Designing a minibinder for a Lysobacter HPt domain protein

The surface that the binder covered was a long, mostly helical face of an HPt domain-containing protein from Lysobacter, with a hydrophobic patch and two groups of charged and polar side chains. The binder, 71 residues long, met it with two helices.

The target sequence: MLVQVQGERFATMRRLFPDERTLVRVLGAFGDATRDDLRALGQAQERHDLHTLTEIAHKLKSACAQVDDADAARVLDLLEDAASMGSSPPLLASLVDDVLVRVGRLADDVDAFIASHESRGR

The starting binder: MSEEERRRERLRERFLKDAAAIVRVARADLEENPGLSEAEIRARIERYVEFYYRLPRDYLNEEDKRFLLSL

The two are predicted to dock like this:
Amino acid sequence: MLVQVQGERFATMRRLFPDERTLVRVLGAFGDATRDDLRALGQAQERHDLHTLTEIAHKLKSACAQVDDADAARVLDLLEDAASMGSSPPLLASLVDDVLVRVGRLADDVDAFIASHESRGR
Amino acid sequence: MSEEERRRERLRERFLKDAAAIVRVARADLEENPGLSEAEIRARIERYVEFYYRLPRDYLNEEDKRFLLSL
Repeated sequence: MLVQVQGERFATMRRLFPDERTLVRVLGAFGDATRDDLRALGQAQERHDLHTLTEIAHKLKSACAQVDDADAARVLDLLEDAASMGSSPPLLASLVDDVLVRVGRLADDVDAFIASHESRGR
Repeated sequence: MSEEERRRERLRERFLKDAAAIVRVARADLEENPGLSEAEIRARIERYVEFYYRLPRDYLNEEDKRFLLSL
């Protein structure tokens, strides 16, 4: 029985860069930027830097849009709003933890995609 | 300049940095492909820049778009 591979994860980026080697390189740069943002988000949370939390949450919504991740985008929207309003530290910590999990999974999915295609396309 | 304007400028710089990183990587890789003409490479980069320009953000301007296309 043939099972269709779930390759739709990065459909938008595939349309923009249909050349597989280029797509892999582009997703690498995207993943690097995303992981840098996650590190900065964690640091901002440790410092209780509400302005930086708001800025990074807003920017990560764009990353989620590039890869069609509506669930992560919704949590990031909640975090952006909570940080901009100066919500309580426990609420902010809970939202940051949720973002780290969801966006971390996104970054892991990018790494897995790259690894599977680099083994084929050397 | 107000705090709002400074925040918008910091966000603009972050968006532009990421877009530039992707454009640089894509262009360098496409230029190594002997099966692609310069026109084809430009078209692919332009599609990404137009897509990125249309993402839900309010901060990139036409000068930023020209900068990205010049990379």

All structures and binding effects described here were predicted by computation, and none was measured. Each trial mutated the working design, meaning the best binder so far, and was compared with it. Target residues are identified as such, and all others are the binder's.

Trial 1. Arg44→Lys + Tyr48→Met altered the second helix, where the arginine formed a salt bridge with target Asp19 and the tyrosine lay against target Phe17. Grafting the pair onto the working design greatly loosened its predicted grip. Met48 still reached target Phe17, while Lys44 traded the salt bridge for a hydrogen bond to the backbone of target Leu16. Losing the ring, the bridge or both may have been responsible.

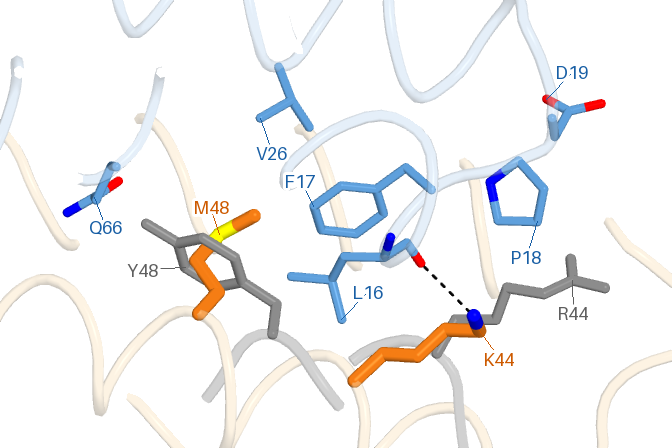
Arg44→Lys + Tyr48→Met near target Leu16, Phe17 and Asp19, with old side chains gray, new ones orange and target residues blue. In every panel, a dashed line is a polar contact in that particular model; the text follows the consensus of the predictions, so the two can differ.

Trial 2. Next came Asp18→Leu + Asp29→Arg + Arg47→Asp + Tyr48→Thr. Asp18 had paired with target Lys59, and Asp29 with target Arg21 and Arg25; Arg47 grazed target Leu16, and Tyr48 met target Phe17. Incorporating all four sharply reduced predicted affinity. No reliable bound arrangement emerged, but an arginine facing two arginines, broken salt bridges and a missing ring were all plausible costs.

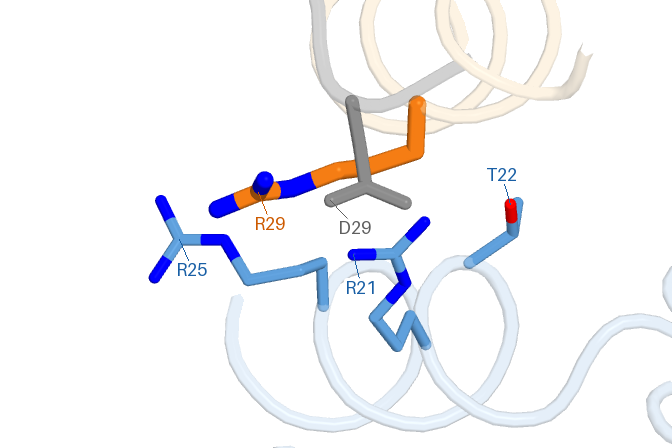
Asp29→Arg beside target Arg21, Thr22 and Arg25.

Trial 3. Val25→Ala shortened a first-helix side chain resting on target Arg25. Modelled engagement of the target intensified, and the mutation was kept. Alanine held the same contact, while Tyr48 gained target Met13 and Tyr59 lost target His58. Alanine's greater preference for helices may have helped, as may a small shift in how the binder sat.

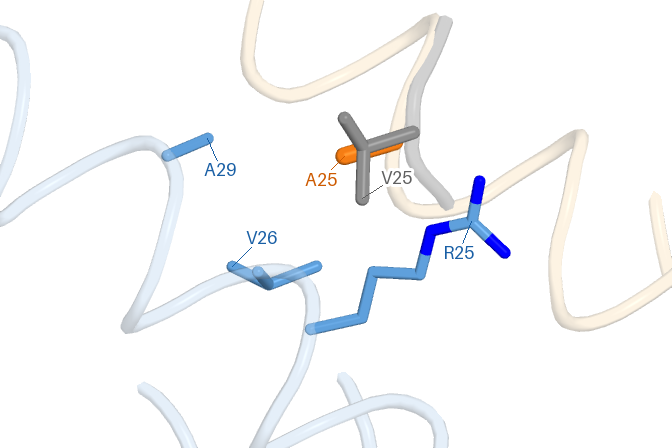
Val25→Ala beside target Arg25, Val26 and Ala29.

Trial 4. Asp29→Ser removed the charge from a residue that bridged to target Arg21 and hydrogen-bonded to target Thr22. The predicted grip was essentially unchanged, and the working design retained aspartate. Serine still bonded to both the side chain and backbone of target Thr22, suggesting that a small polar residue could serve here without a salt bridge.

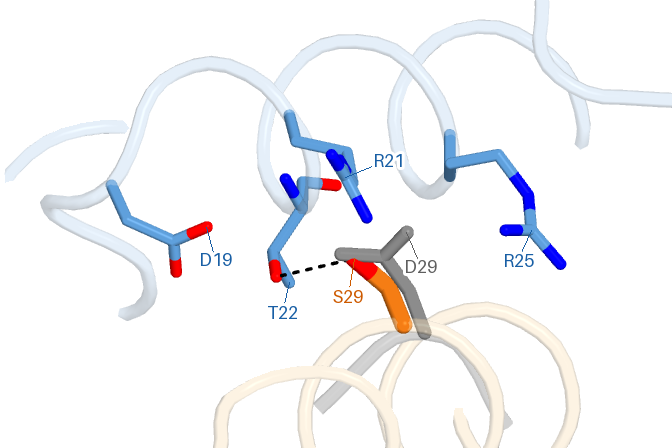
Asp29→Ser near target Arg21, Thr22 and Arg25.

Trial 5. Pro56→Ala changed a second-helix residue that had no lasting contact with the target. Incorporating it boosted predicted affinity, and it was carried forward. Ala56 made no steady contact either, but Leu55 now reached target Ala65 and Tyr59 regained target His58. Proline lacks the backbone hydrogen used in helical bonding, so replacing it perhaps let these neighbours settle better.

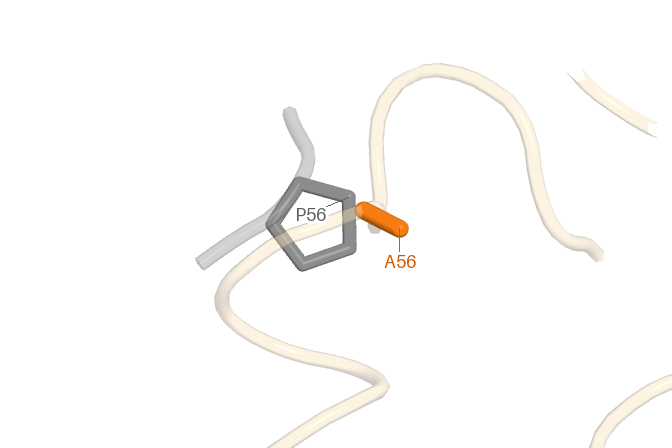
Pro56→Ala, with no target residue near enough to be drawn.

Trial 6. Ile22→Met + Asp29→Ser + Asn33→His + Tyr48→Phe came together. Ile22 had touched target Val26 and Phe30, Asp29 target Arg21, Thr22 and Arg25, and Asn33, faintly, target Asp19. Tyr48 lay on target Met13 and Phe17 and hydrogen-bonded to target Gln66. Computed engagement strengthened, and all four were adopted. Met22 added target Ala29 and Gln66 to its contacts, Phe48 preserved the ring packing, Ser29 bonded to target Arg21 and Thr22, and His33 had no stable partner. The longer, flexible methionine may have fitted the hydrophobic patch better, although its contribution was not isolated.

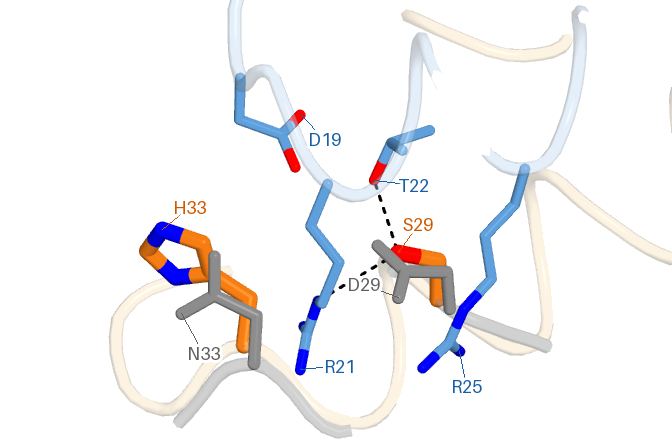
Asp29→Ser + Asn33→His near target Asp19, Arg21, Thr22 and Arg25.

Trial 7. Phe15→His put a more polar ring where phenylalanine met target His58, Lys59 and Ser62. Grafting it on left the modelled grip about the same, so phenylalanine stayed. His15 touched only target Lys59, but Arg14 also gained that residue and Leu55 gained target Ala65, possibly offsetting the losses.

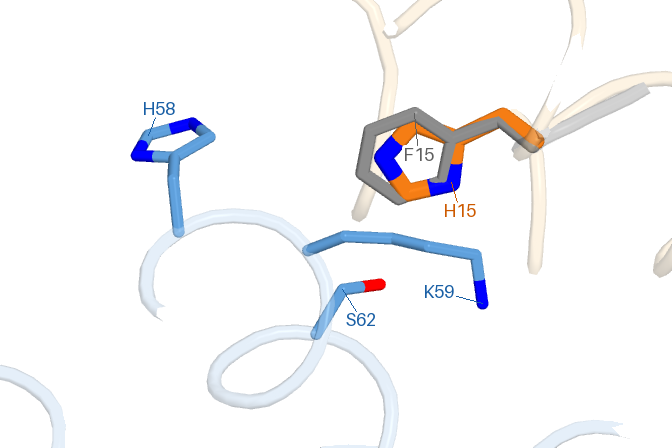
Phe15→His beside target His58, Lys59 and Ser62.

Trial 8. Phe51→Glu + Leu55→Lys placed charges on the second helix, where Phe51 covered target Thr12, Leu16 and Gln66 and Leu55 shared that glutamine. Predicted affinity fell, and the pair was dropped. Glu51 and Met22 both lost target Gln66, although Lys55 held it and added target Ala65 and a backbone hydrogen bond with target Ser62. A carboxylate was probably a poor substitute for a ring against the target's leucine, though the lysine could have contributed.

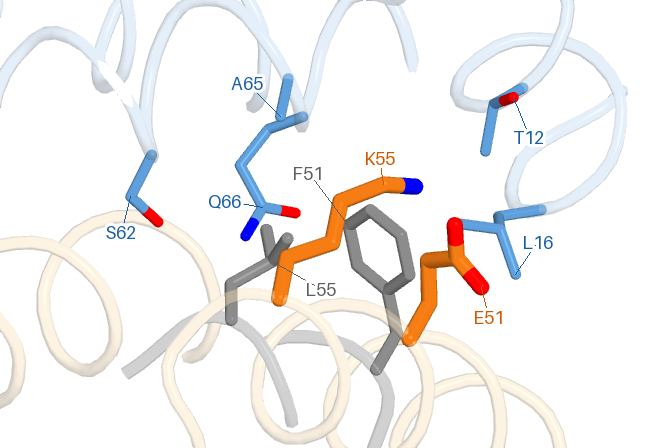
Phe51→Glu + Leu55→Lys near target Thr12, Leu16, Ser62, Ala65 and Gln66.

Trial 9. Ala26→Leu enlarged a first-helix residue whose methyl group sat against target Phe17. Predicted engagement waned drastically, and alanine remained. The variant could not be placed on the target with confidence. Most likely, the space was too tight for leucine.

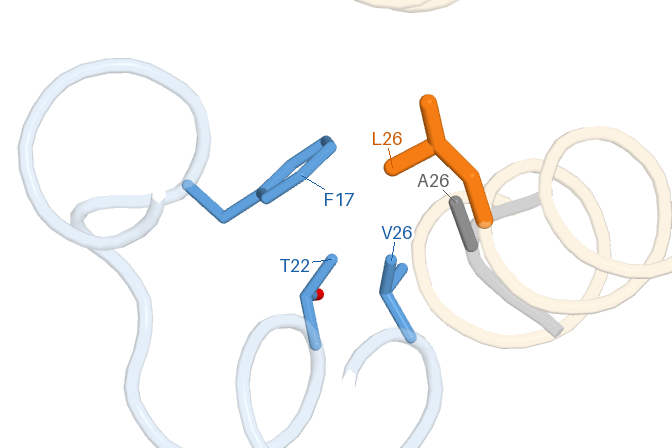
Ala26→Leu beside target Phe17, Thr22 and Val26.

Trial 10. Ala26→Glu + Arg47→His + Phe48→Asn + Tyr59→Val followed. Ala26 and Phe48 had shared target Phe17, Arg47 brushed target Arg15 and Leu16, and Tyr59 leaned on target His58. The predicted grip became far looser, and none was kept. Glu26 met target Phe17 and Thr22, Asn48 bonded to the backbone of target Leu16 but lost target Met13, and Val59 scarcely reached target His58. Surrounding a hydrophobic ring with polar groups was a likely penalty among several changes.

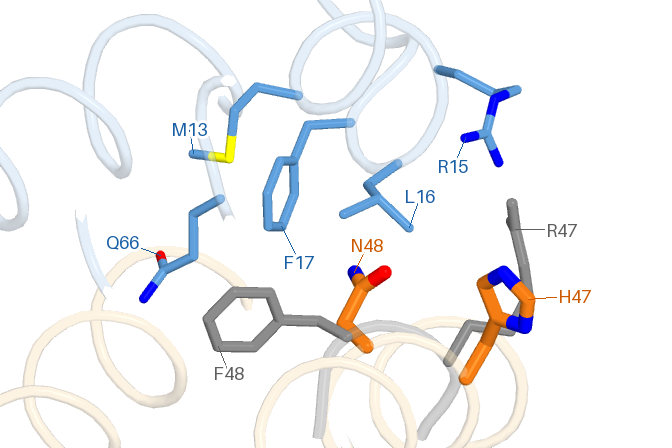
Arg47→His + Phe48→Asn near target Met13, Arg15, Leu16 and Phe17.

Trial 11. Ala26→Val added just two methyl groups to the residue facing target Phe17. Incorporating it cut predicted affinity severely, and it was discarded. Valine reached target Thr22 and Val26 as well, but Met22 lost target Gln66, Phe48 lost target Met13, and Arg44 lost its bridge to target Asp19. The added bulk seemed to prop the surfaces apart, so that local gains came with losses across both helices.

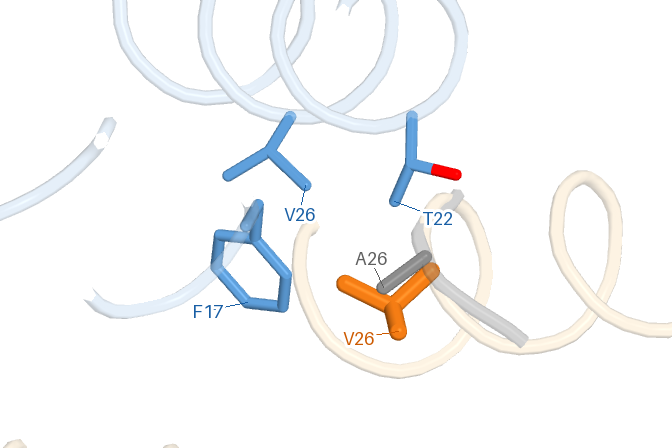
Ala26→Val beside target Phe17, Thr22 and Val26.

Trial 12. Arg7→Val + Leu11→Ile lay early in the first helix, where Arg7 touched target His51 and Glu55, and Leu11 target Glu55, His58 and Lys59. Modelled engagement intensified, and both joined the working design. Val7 added target Thr52, Ile11 gave up target His58, Glu4 reached target His51, and Arg8 replaced Arg10 in a salt bridge with target Glu55. The compact, branched side chains may have seated this end of the helix more snugly.

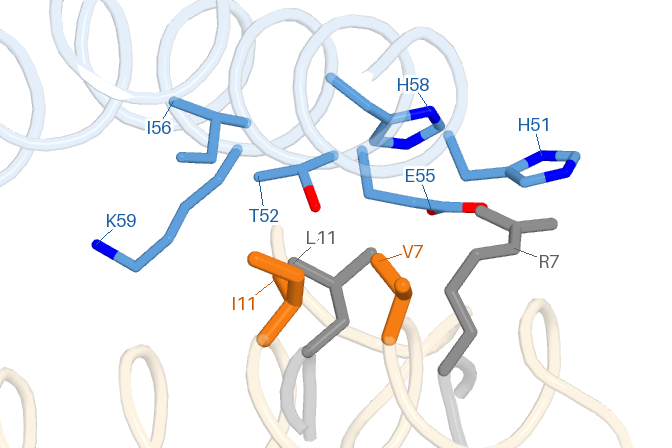
Arg7→Val + Leu11→Ile near target His51, Thr52, Glu55, His58 and Lys59.

Trial 13. Glu3→Tyr + Ala25→Ile replaced a glutamate near the like charge of target Asp49 and an alanine touching target Arg25. The computed grip hardly changed, and neither was retained. Tyr3 hydrogen-bonded to target Asp49 and met target His51, and Ile25 added target Val26, but Met22 lost target Ala29 and Gln66. Gains and losses may have cancelled.

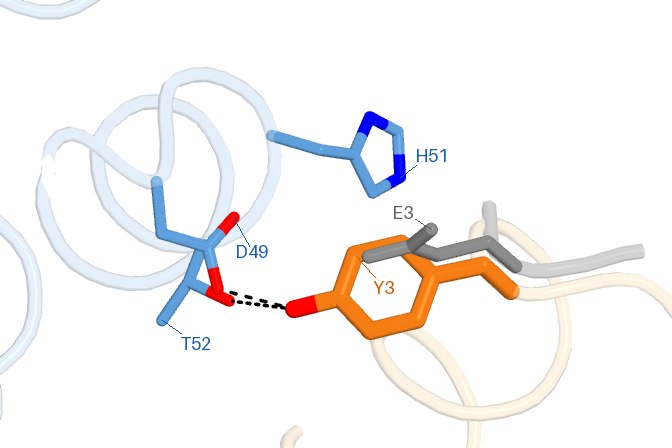
Glu3→Tyr beside target Asp49, His51 and Thr52.

Trial 14. Glu4→Asp shortened an acidic side chain lying against target His51. Incorporating it did not appreciably alter predicted affinity, so glutamate stayed. Aspartate hydrogen-bonded to the same histidine, apparently an even exchange at the edge of the interface.

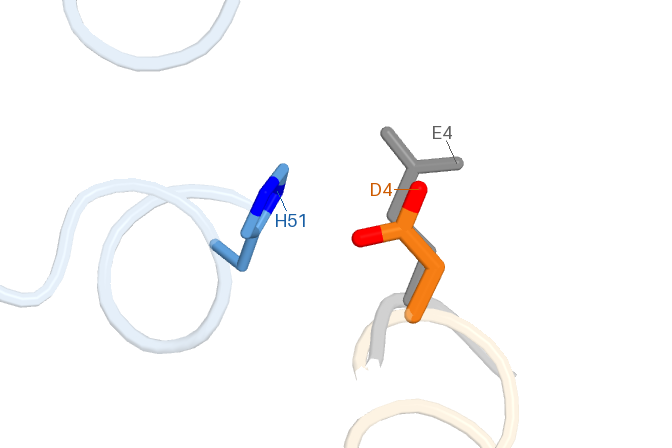
Glu4→Asp beside target His51.

Trial 15. Glu3→Arg + Ala26→Phe + Leu30→Phe + Phe48→Leu involved both helices. Glu3 had been near target Asp49, Leu30 on target Thr22, and Ala26 and Phe48 on target Phe17. Predicted engagement fell steeply, and the set was rejected. There was no dependable model of the complex, but crowding at position 26 would fit the earlier results, with the other mutations perhaps adding to the cost.

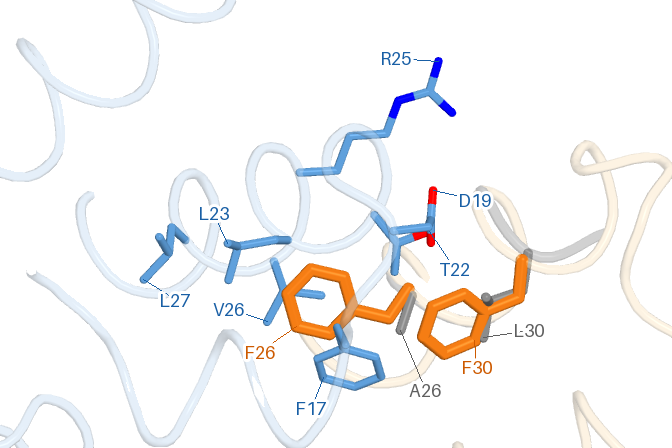
Ala26→Phe + Leu30→Phe, laid onto the earlier design's pose, near target Phe17, Thr22 and Val26.

Trial 16. Ile11→Leu + Met22→Leu exchanged an isoleucine touching target Glu55 and Lys59 and a methionine spanning target Val26, Ala29, Phe30 and Gln66. Grafting them on loosened the predicted grip, and neither was kept. Leu22 missed target Phe30 and Gln66, Leu11 swapped target Lys59 for target His58, and Arg8 lost its bridge to target Glu55. Shorter reach at position 22, partial reversal of trial 12, or both could have explained the decline.

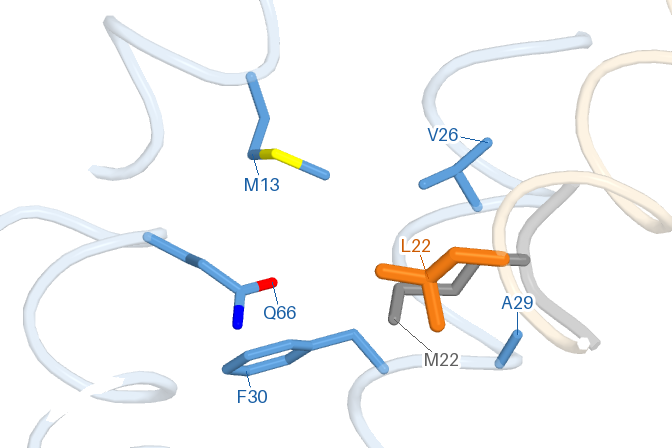
Met22→Leu near target Val26, Ala29, Phe30 and Gln66.

Trial 17. Ser29→Asp restored the original residue where serine bonded to target Thr22 and touched target Arg25. Expected affinity was about the same, and serine remained. Aspartate kept the hydrogen bonds and bridged to target Arg21 and Arg25, but also approached the negative target Asp19. That repulsion, or the cost of stripping water from the charges, may have balanced the bridges.

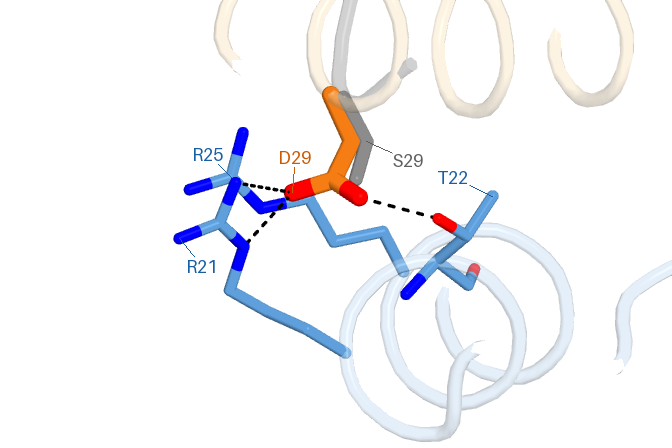
Ser29→Asp beside target Arg21, Thr22 and Arg25.

Trial 18. Phe51→Thr + Tyr59→Asp removed two rings, the first covering target Thr12, Leu16 and Gln66, the second touching target His58 and hydrogen-bonding to target Glu55. Modelled engagement waned, and the working design stood. Thr51 reached only target Leu16, while Asp59 bonded to target His58 but sat near the like charge of target Glu55. Reduced packing and repulsion were both plausible causes.

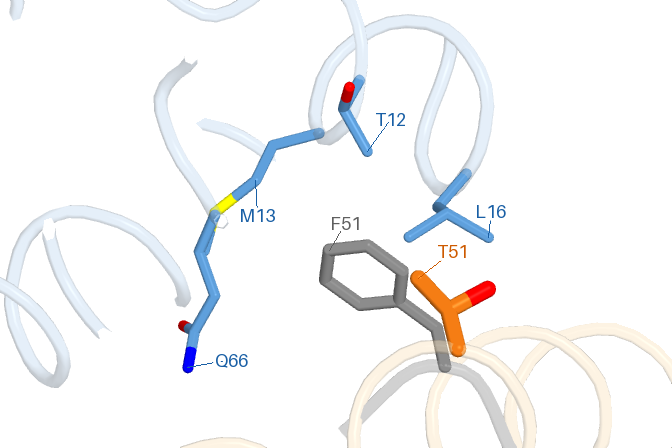
Phe51→Thr near target Thr12, Met13, Leu16 and Gln66.

The best design overall emerged from trial 12 and was predicted to bind far better than the start. It carried Arg7→Val + Leu11→Ile + Ile22→Met + Val25→Ala + Asp29→Ser + Asn33→His + Tyr48→Phe + Pro56→Ala.

Its sequence: MSEEERVRERIRERFLKDAAAMVRAARASLEEHPGLSEAEIRARIERFVEFYYRLARDYLNEEDKRFLLSL

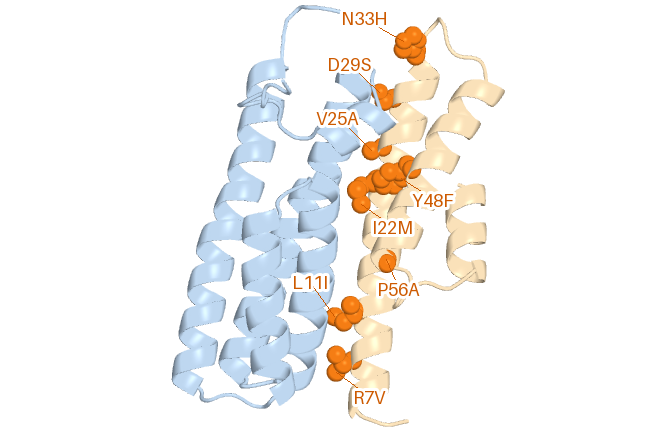
The whole final complex, with the target pale blue, the binder pale orange and side chains that differ from the start as orange spheres.

What, then, did this target want from a binder? The predictions favored a close hydrophobic fit around target Met13, Leu16, Phe17, Val26 and Phe30. The clearest preference was for tiny alanine at binder position 26, where valine or leucine alone was very costly. Aromatic rings at 48 and 51 and a long, flexible methionine at 22 were also favored, though that evidence came from combined mutations.

Around this core, the predictions favored a small hydrogen-bonding residue at 29 for target Thr22, with serine and aspartate serving about equally. Valine at 7 and isoleucine at 11 together suited the region near target Glu55, and alanine at 25 and 56 each helped, possibly by supporting the helices. In the final model, Arg8, Arg14, Asp18 and Glu32 supplied salt bridges, none tested alone, while positions 3, 4 and 15 had tolerated some substitution. The changes to avoid, as far as the predictions showed, were added bulk at 26 above all, and probably also ring loss at 48 or 51 and charges set against hydrophobic residues or unrelieved like charges.